Engineering a nanobody against a Rhodococcus SRPBCC domain-containing protein

The target, possibly one domain of the full protein: MSDVLTQSITIATSPEEVWTLLTTLDAITGWYEEWDEIEHISSVESLKMDFTFRLKNHSKKQEVTCRVVEVDAPRRLSWNEYSDRGSGVRVSFVLAPDGAGSTVLTHSKRTIAAIDNY

The starting nanobody: QVQLQESGGGLVQAGGSLRLSCTASGRTLSILNMGWFRQAPGKEREFVATVFLYGGSTDYADSVKGRFTISRDNAKNTVYLQMNSLKPEDTAVYYCAAETVVIDRLRFSYDYWGQGTQVTVSS

Predicted complex (target, then binder):
Amino acid sequence: MSDVLTQSITIATSPEEVWTLLTTLDAITGWYEEWDEIEHISSVESLKMDFTFRLKNHSKKQEVTCRVVEVDAPRRLSWNEYSDRGSGVRVSFVLAPDGAGSTVLTHSKRTIAAIDNY
Amino acid sequence: QVQLQESGGGLVQAGGSLRLSCTASGRTLSILNMGWFRQAPGKEREFVATVFLYGGSTDYADSVKGRFTISRDNAKNTVYLQMNSLKPEDTAVYYCAAETVVIDRLRFSYDYWGQGTQVTVSS
């Protein structure tokens, strides 16, 4: 486990509405610019624990399999992104009200060891 | 890229109504909110109304509250501005705007604007 990259943005709406944005599966590639296609793998239709999906970047010929590892609505959402080459990334989103009607969204990435992907 | 196309402007007598439409095309999944601004001759562009895509929250300029209503048809990627009880001071070019966000880059990506539609309210 190495450095954690943590960054924040303030969105002028409630945590519940930001949560709806983050958890609308087919909208992910709109705000998650690294990837341009999403593919469902799980038979369930919601972002819950262990939900699995695939993200693809056609320009870079890259894809990852993602598994949801934390859901605490409307405050915390995390998933692991696994590549074929073993190493992975944990992606986390934390939502906090700012006390003035806005939401501070904190986005984190950290590298995870391949063995932790299982 | 996002493209925005307005329609519904025109000439109307004071007290009348108009409905503006704005249809988004292109990479519409990145849109966080859509709304309306207006600019009268010799004045700065001013906010009119906005609607949040993923919850439906709305906001209005004080000058239009109770008279204007913003709504969205998600299936058509279209927002509407229903303008009632129009006044000559509502005369302006009305612009549709969309704000996108790129969360993994932690920035607002682009403000997209339509070309505008003229609304003229005669006394």
């Amino acid at each position: 486990m190495s450095d954690v990259l943590t960054q924040s943005i303030t969105i002028a709406t409630s945590p519940e509405e930001v949560w709806t944005l983050l958890t609308t599966l087919d909208a992910i590639t709109g705000w998650y610019e690294e990837w341009d296609e999403i593919e469902h793998i799980s038979s369930v239709e919601s972002l819950k624990m262990d939900f699995t999906f695939r993200l693809k970047n056609h320009s870079k010929k890259q894809e990852v399999t993602c598994r949801v590892v934390e859901v605490d609505a409307p405050r915390r959402l995390s998933w692991n992104e696994y590549s074929d080459r073993g190493s992975g990334v944990r992606v986390s989103f934390v939502l906090a009200p700012d006390g003035a009607g806005s939401t501070v969204l904190t986005h984190s990435k950290r590298t995870i060891a391949a063995i932790d992907n299982y | 890229q996002v493209q925005l196309q307005e329609s519904g402007g025109g000439l109307v007598q004071a007290g009348g109504s108009l409905r503006l439409s704005c249809t988004a095309s292109g990479r519409t999944l990145s849109i966080l909110n859509m709304g309306w601004f207006r600019q009268a001759p010799g004045k700065e562009r001013e906010f009119v109304a906005t609607v949040f895509l993923y919850g439906g929250s709305t906001d209005y300029a004080d000058s239009v509250k109770g008279r204007f209503t913003i709504s969205r048809d998600n299936a058509k990627n279209t927002v509407y501005l229903q303008m009632n009880s129009l006044k000559p001071e509502d005369t302006a070019v009305y612009y549709c705007a969309a704000e996108t966000v790129v969360i993994d880059r932690l920035r607002f990506s682009y403000d997209y604007w339509g070309q505008g539609t003229q609304v003229t309210v005669s006394s």

The site combines a target strand (Gln7 to Ile11), helical residues from Glu17 to Trp31, and a loop bearing Tyr32, Glu33 and Glu34. The binder's CDR1 lies by target Thr29 and Gly30, its CDR2 by target Glu17 and Leu21, and its CDR3 spans the strand and the loop. All structures and outcomes here are computed predictions, untested by experiment.

Numbering runs sequentially along each chain, without an antibody scheme. Edits are always in the binder, and each mutant is compared with the parent sequence, the best design so far.

1. It seems from the prediction that V102S is highly favorable to binding. Val102 in CDR3 only rests against target Glu33, whereas serine keeps that contact and adds a hydrogen bond. A small hydroxyl plausibly suits the carboxylate better than methyl groups do, even though binder Arg105 loses its salt bridge to the same glutamate. This mutant becomes the parent sequence.

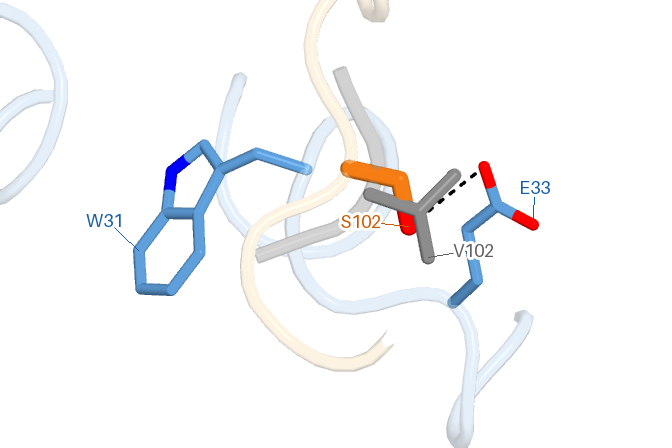
V102S beside target Trp31 and Glu33, with the old side chain gray, the new one orange and target residues blue. Only one of the repeated predictions is pictured each time, with dashes for its possible hydrogen bonds; the discussion ignores those that don't recur across predictions.

2. With L29N/D104Q, predicted affinity worsens. In CDR1, Asn29 replaces a loosely placed leucine and hydrogen-bonds to target Thr29 and the Asp26 backbone. In CDR3, however, Gln104 gives up the aspartate's hydrogen bonds to the backbone of target Glu33 and Glu34 and only grazes the surface. That loss may outweigh the gain, and the pair is discarded.

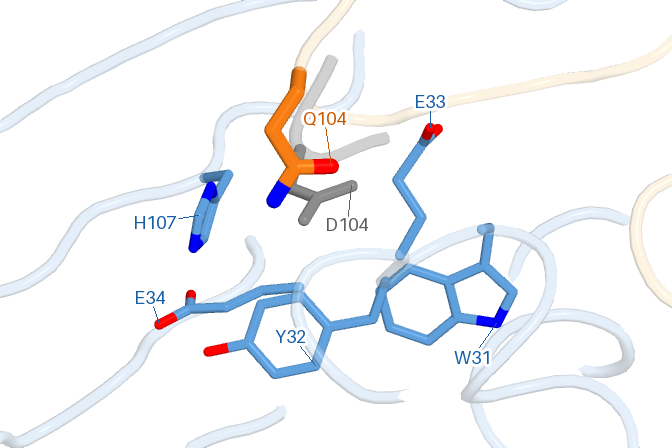
D104Q near target Tyr32, Glu33 and Glu34.

3. D104Q alone is a probable large impairment. Glutamine removes a negative charge close to target Glu34, but loses the backbone hydrogen bonds and the contact with target Tyr32. Those interactions apparently matter more than the repulsion. The setback exceeds that of mutant 2, suggesting that Asn29 is helpful there. The parent sequence stands.

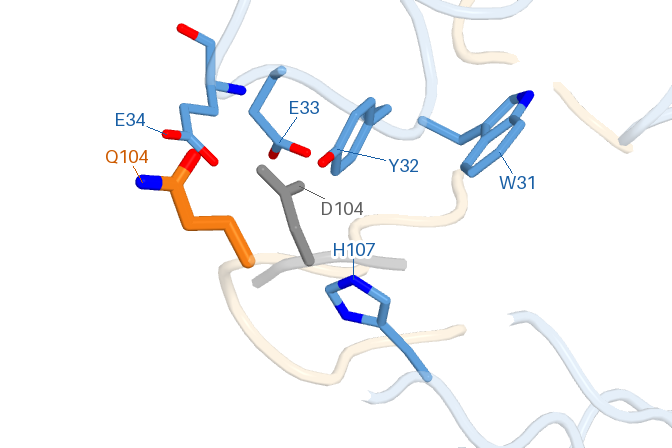
D104Q with target Trp31, Tyr32, Glu33, Glu34 and His107.

4. Mutant L29S/S102T/F108I has lower predicted affinity than the parent sequence. Ser29 gains a hydrogen bond to the target Gly30 backbone, but Thr102, despite its hydroxyl, makes none to target Glu33. Ile108 in CDR3 still meets target Ile9 and Ile11, yet misses Ala12, which phenylalanine reaches. Either loss could be responsible, and no edit is kept.

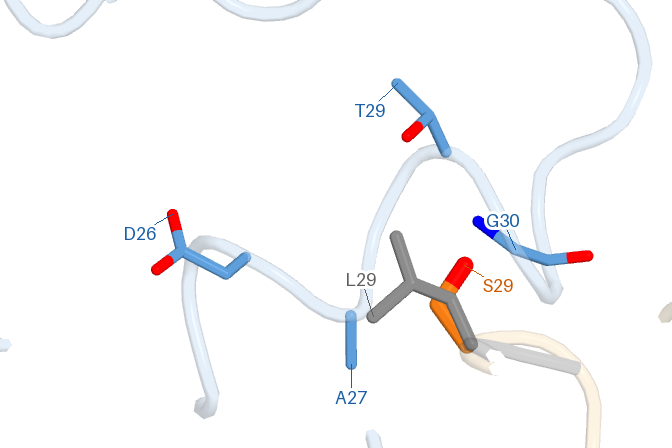
L29S beside target Asp26, Ala27, Thr29 and Gly30.

5. L32M/G55T/G56F appears inconsequential for predicted binding. Met32 in CDR1 settles among target Ile11, Glu17, Val18 and Leu21, and Thr55 in CDR2 hydrogen-bonds to that glutamate. Meanwhile Phe56 finds no lasting partner, and the backbone bonds from binder positions 56 and 57 to target Glu17 disappear. Gains and losses may cancel, and the parent sequence stays.

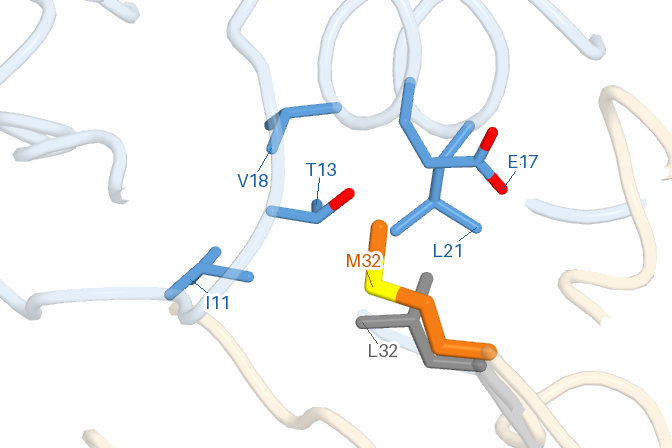
L32M among target Ile11, Glu17, Val18 and Leu21.

6. After D104E, computed affinity worsens sharply. Glutamate keeps the charge and still touches target Glu33 and Glu34, but no longer hydrogen-bonds to their backbone. New salt bridges from binder Arg27 and Arg105 to target Glu33 do not compensate. As glutamine also fares badly, aspartate's shorter reach seems to be what fits this loop. The edit is dropped.

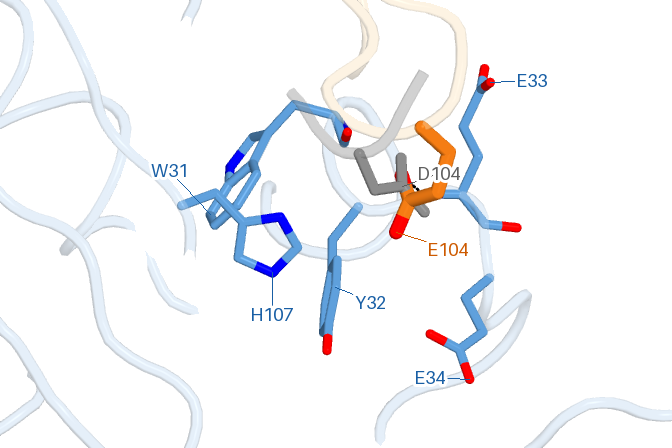
D104E near target Tyr32, Glu33 and Glu34.

7. F52T/S57N is a probable large impairment against this target. Both CDR2 replacements hydrogen-bond to target Glu17, but Thr52 loses the phenylalanine's contact with target Thr13, and Asn57 lacks the serine's backbone bond to Glu17. A new polar contact may be a poor exchange for a broad ring, although the edits are not separated. Neither is retained.

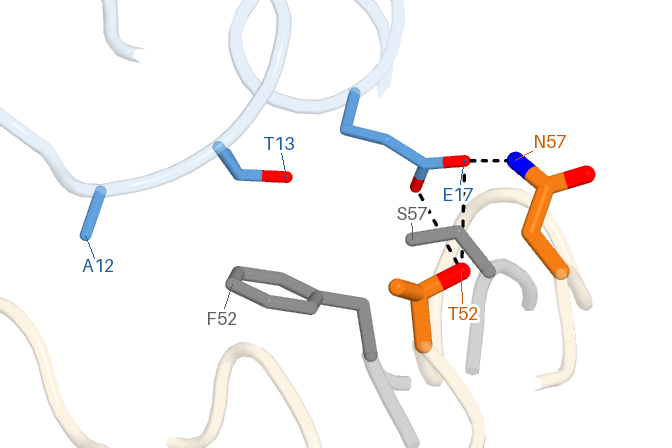
F52T/S57N beside target Ala12, Thr13 and Glu17.

8. For mutant D104Q/L106G, modelled affinity falls far below that of the parent sequence. Gln104 now bonds to target Gln7 and the Glu34 backbone, but not to the Glu33 backbone. Gly106 has no side chain to replace the leucine lying against target Gln7. Since D104Q is already very costly alone, the glycine's share is unknown, and the mutant is set aside.

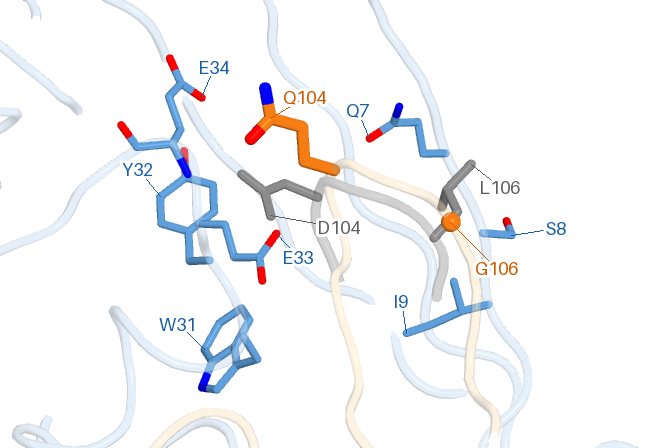
D104Q/L106G with target Gln7, Ile9, Glu33 and Glu34.

9. G56I/S102E/I103L seems highly unfavorable to predicted binding. The mutant has no reliably placed complex, so its contacts cannot explain the result. In the parent sequence, which stays, Gly56 bonds to target Glu17, Ser102 to target Glu33, and Ile103 nestles against target Trp31, Phe93, Leu105 and His107. Added bulk, added charge or altered branching could each disturb these positions.

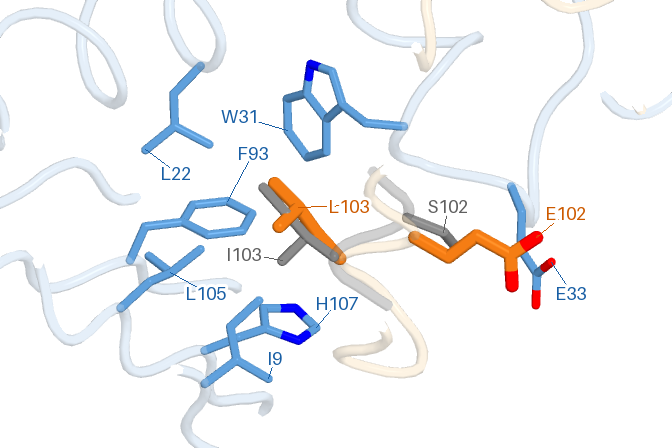
I103L/S102E with target Trp31, Glu33, Phe93, Leu105 and His107.

10. S30N/S102D greatly worsens predicted affinity, and again the binding geometry is uncertain. Asparagine enlarges a CDR1 serine that sits against target Gly30, while aspartate puts a negative charge where serine bonds to target Glu33. Crowding and repulsion are both plausible but unproven. The edits are discarded.

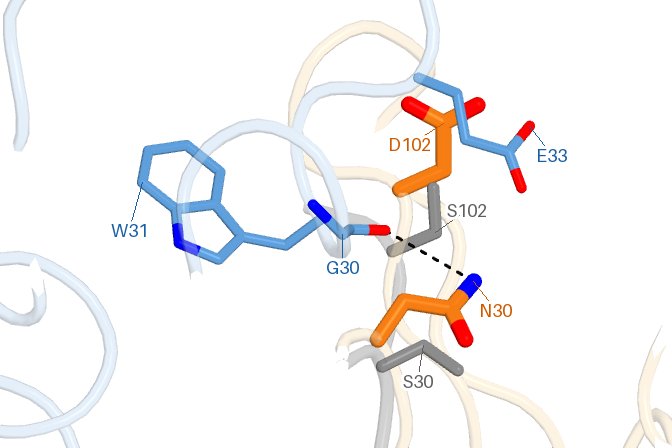
S102D/S30N near target Gly30, Trp31 and Glu33.

11. L29N/V101L is a probable improvement. Asn29 again hydrogen-bonds to target Thr29 and the Asp26 backbone, where leucine makes only glancing contact. In CDR3, Leu101 extends to target Ile9, Ile11 and Trp31, a hydrophobic patch that the shorter valine scarcely reaches. Each new side chain matches its surroundings, so both may contribute. This mutant becomes the parent sequence.

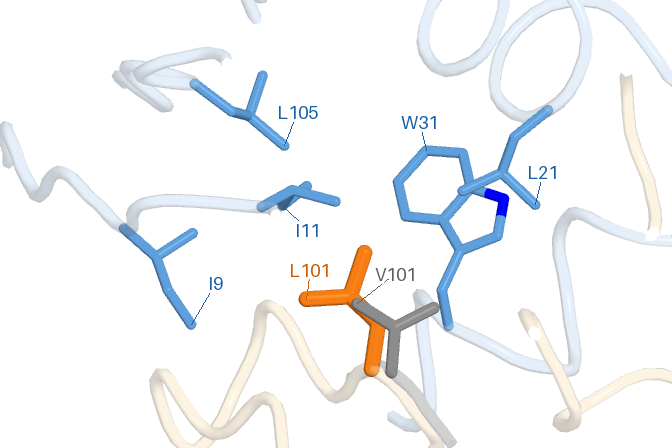
V101L among target Ile9, Ile11, Leu21 and Trp31.

12. Mutant N29A/S57N/S102E shows decreased affinity in the prediction. Ala29 cannot make the asparagine's hydrogen bonds, and Glu102 replaces a bond to target Glu33 with a nearby like charge. Binder Asp104 also loses its hold on the target Glu33 backbone. Asn57 gains bonds to target Thr13 and Ser14, apparently too little to offset these losses. The parent sequence is unchanged.

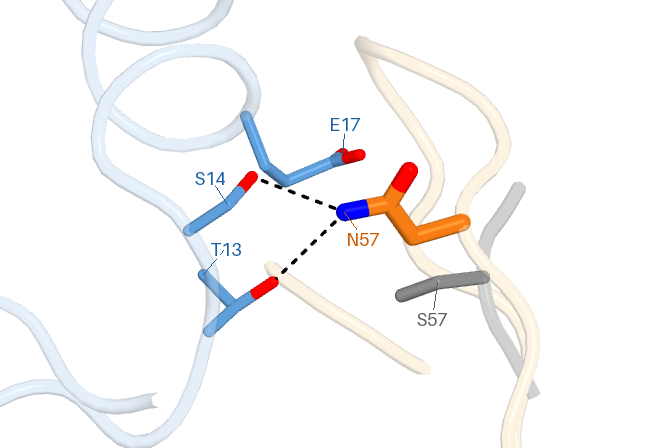
S57N beside target Thr13, Ser14 and Glu17.

13. It seems that Y54N is unfavorable to modelled binding. Tyr54 in CDR2 lies across target Thr20, Leu21, Thr24 and Ala27, whereas asparagine reaches only Thr20. Binder Asn29 also loses its bond to target Thr29. This surface probably needs a broad side chain to cover its nonpolar groups, and tyrosine stays.

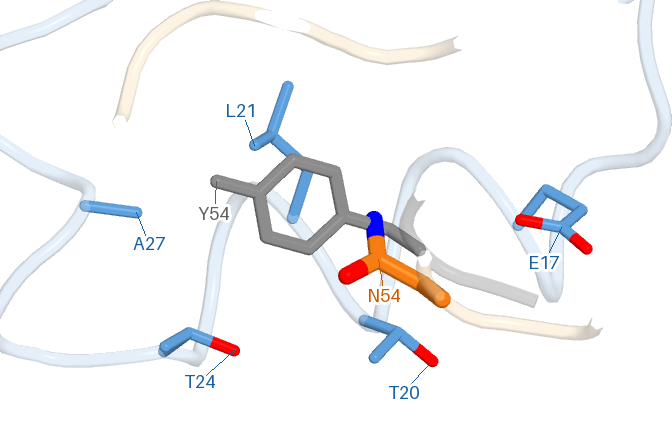
Y54N with target Thr20, Leu21, Thr24 and Ala27.

14. With L101V/S102F, expected affinity worsens. Returning to valine at 101 loosens the contact with target Ile9, Ile11 and Trp31. Phe102 leans on target Glu33 but cannot hydrogen-bond to it as serine does. Both edits remove interactions associated with earlier gains, so either may account for the decline, and neither is kept.

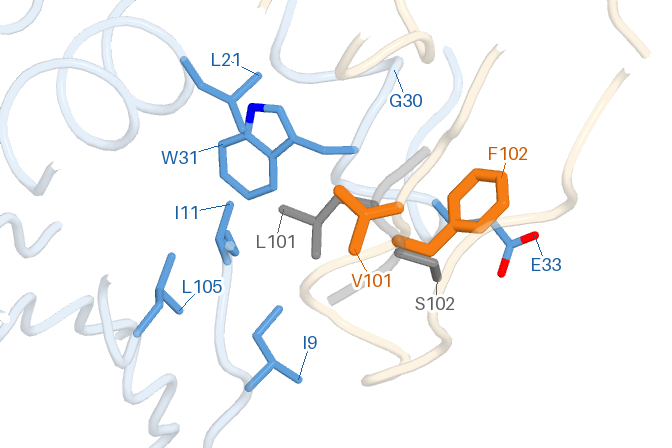
L101V/S102F near target Ile9, Ile11, Trp31 and Glu33.

15. L32A/N33S/F108Y is a probable improvement against this target. Tyr108 preserves the ring's contact with target Ile9 and Ile11 and adds a hydrogen bond to the target Ala12 backbone. In CDR1, Ala32 largely withdraws from target Leu21, and binder position 33 has no stable contact before or after. Binder Leu101 trades target Ile9 and Trp31 for Leu21, and binder Arg107 gains a salt bridge to target Glu33. The tyrosine's bond is an attractive explanation, but no edit is isolated. All three enter the parent sequence.

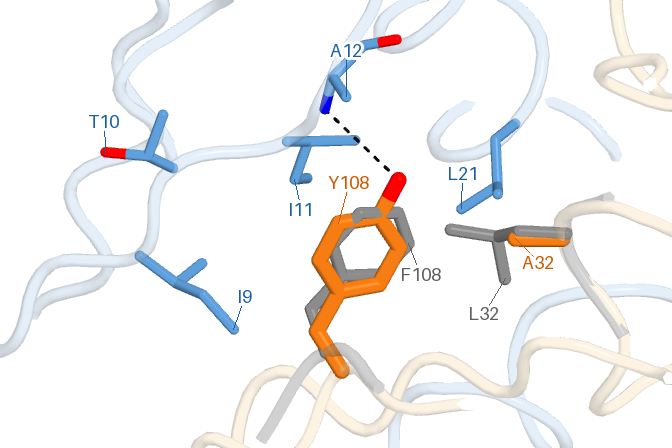
F108Y/L32A with target Ile9, Ile11, Ala12 and Leu21.

16. Mutant L101R/L106T has far lower predicted affinity, and the prediction cannot place it with confidence. Arginine brings a charge to a position facing target Ile11 and Leu21, while threonine shortens the side chain that meets target Gln7. Burying that charge is a likely penalty, though no new contacts are available to support the idea. The parent sequence stands.

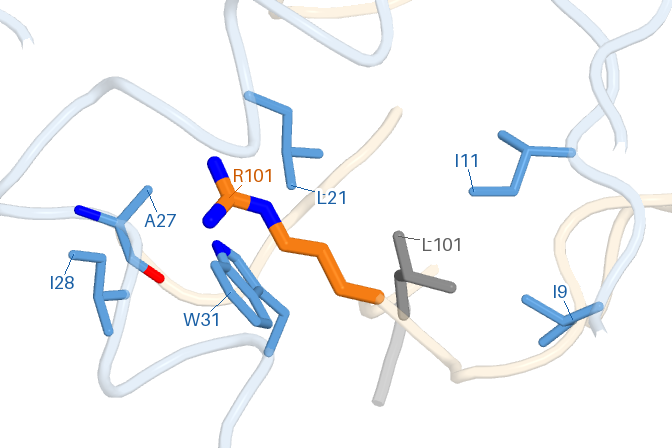
L101R, laid onto the parent sequence's pose, among target Ile9, Ile11, Leu21 and Trp31.

17. F52H/S102K/Y108L appears highly unfavorable to computed binding. His52 keeps the phenylalanine's contacts with target Thr13 and Glu17. Lys102, despite its complementary charge, forms no salt bridge with target Glu33 and bonds instead to the target Gly30 backbone. Leu108 retains target Ile11 but loses Ile9 and the bond to Ala12. The CDR3 losses offer the likelier explanation, and the mutant is not adopted.

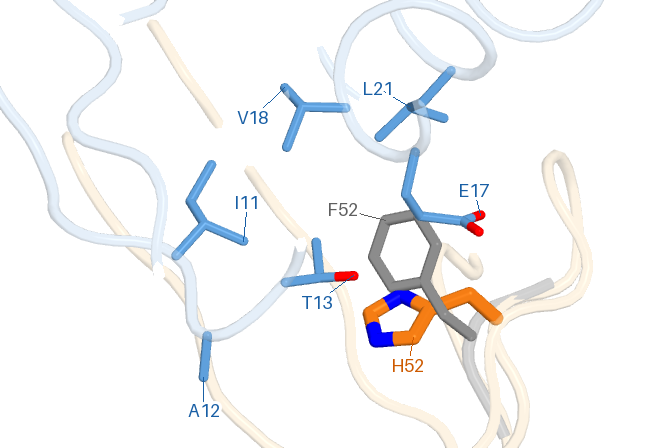
F52H beside target Ala12, Thr13 and Glu17.

The best design is mutant 15, which carries L29N/L32A/N33S/V101L/V102S/F108Y. It is predicted to bind far better than the starting nanobody, with a confidently modelled interface.

Its sequence: QVQLQESGGGLVQAGGSLRLSCTASGRTNSIASMGWFRQAPGKEREFVATVFLYGGSTDYADSVKGRFTISRDNAKNTVYLQMNSLKPEDTAVYYCAAETLSIDRLRYSYDYWGQGTQVTVSS

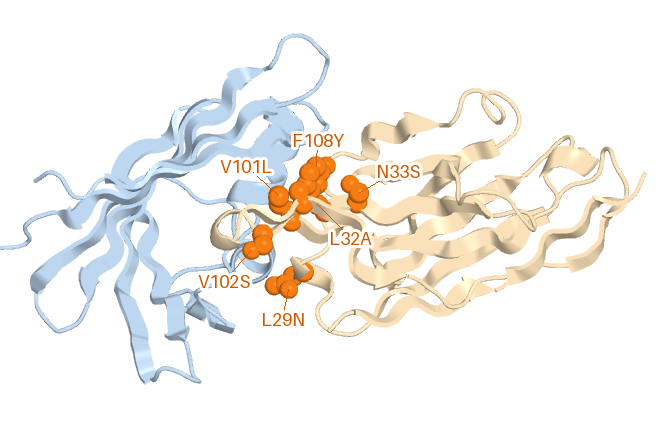
The final complex, with the target pale blue, the binder pale orange and side chains that differ from the start as orange spheres.

For this target, the predictions favor short polar side chains at the acidic loop. Binder Ser102 bonds to target Glu33, and binder Asp104 holds the backbone of target Glu33 and Glu34. Single edits support both choices. Nearby, binder Asn29 suits target Asp26 and Thr29.

The less polar surfaces favor aliphatic and aromatic residues: binder Leu101 against target Ile11 and Leu21, binder Tyr54 across the surface around target Leu21, and binder Tyr108 along target Ile9 to Ala12. Binder Ile103 at target Trp31, and binder Phe52, Gly56 and Ser57 around target Glu17, also carry the modelled interface, although none is varied alone.

The predictions argue against lengthening Asp104 or exchanging Tyr54 for a small polar residue. Less conclusively, since the edits come in combinations, they disfavor charge at binder position 101 and charge or bulk at 102. An added salt bridge to target Glu33 is no assurance of better predicted binding, as it appears in several of the poorest mutants.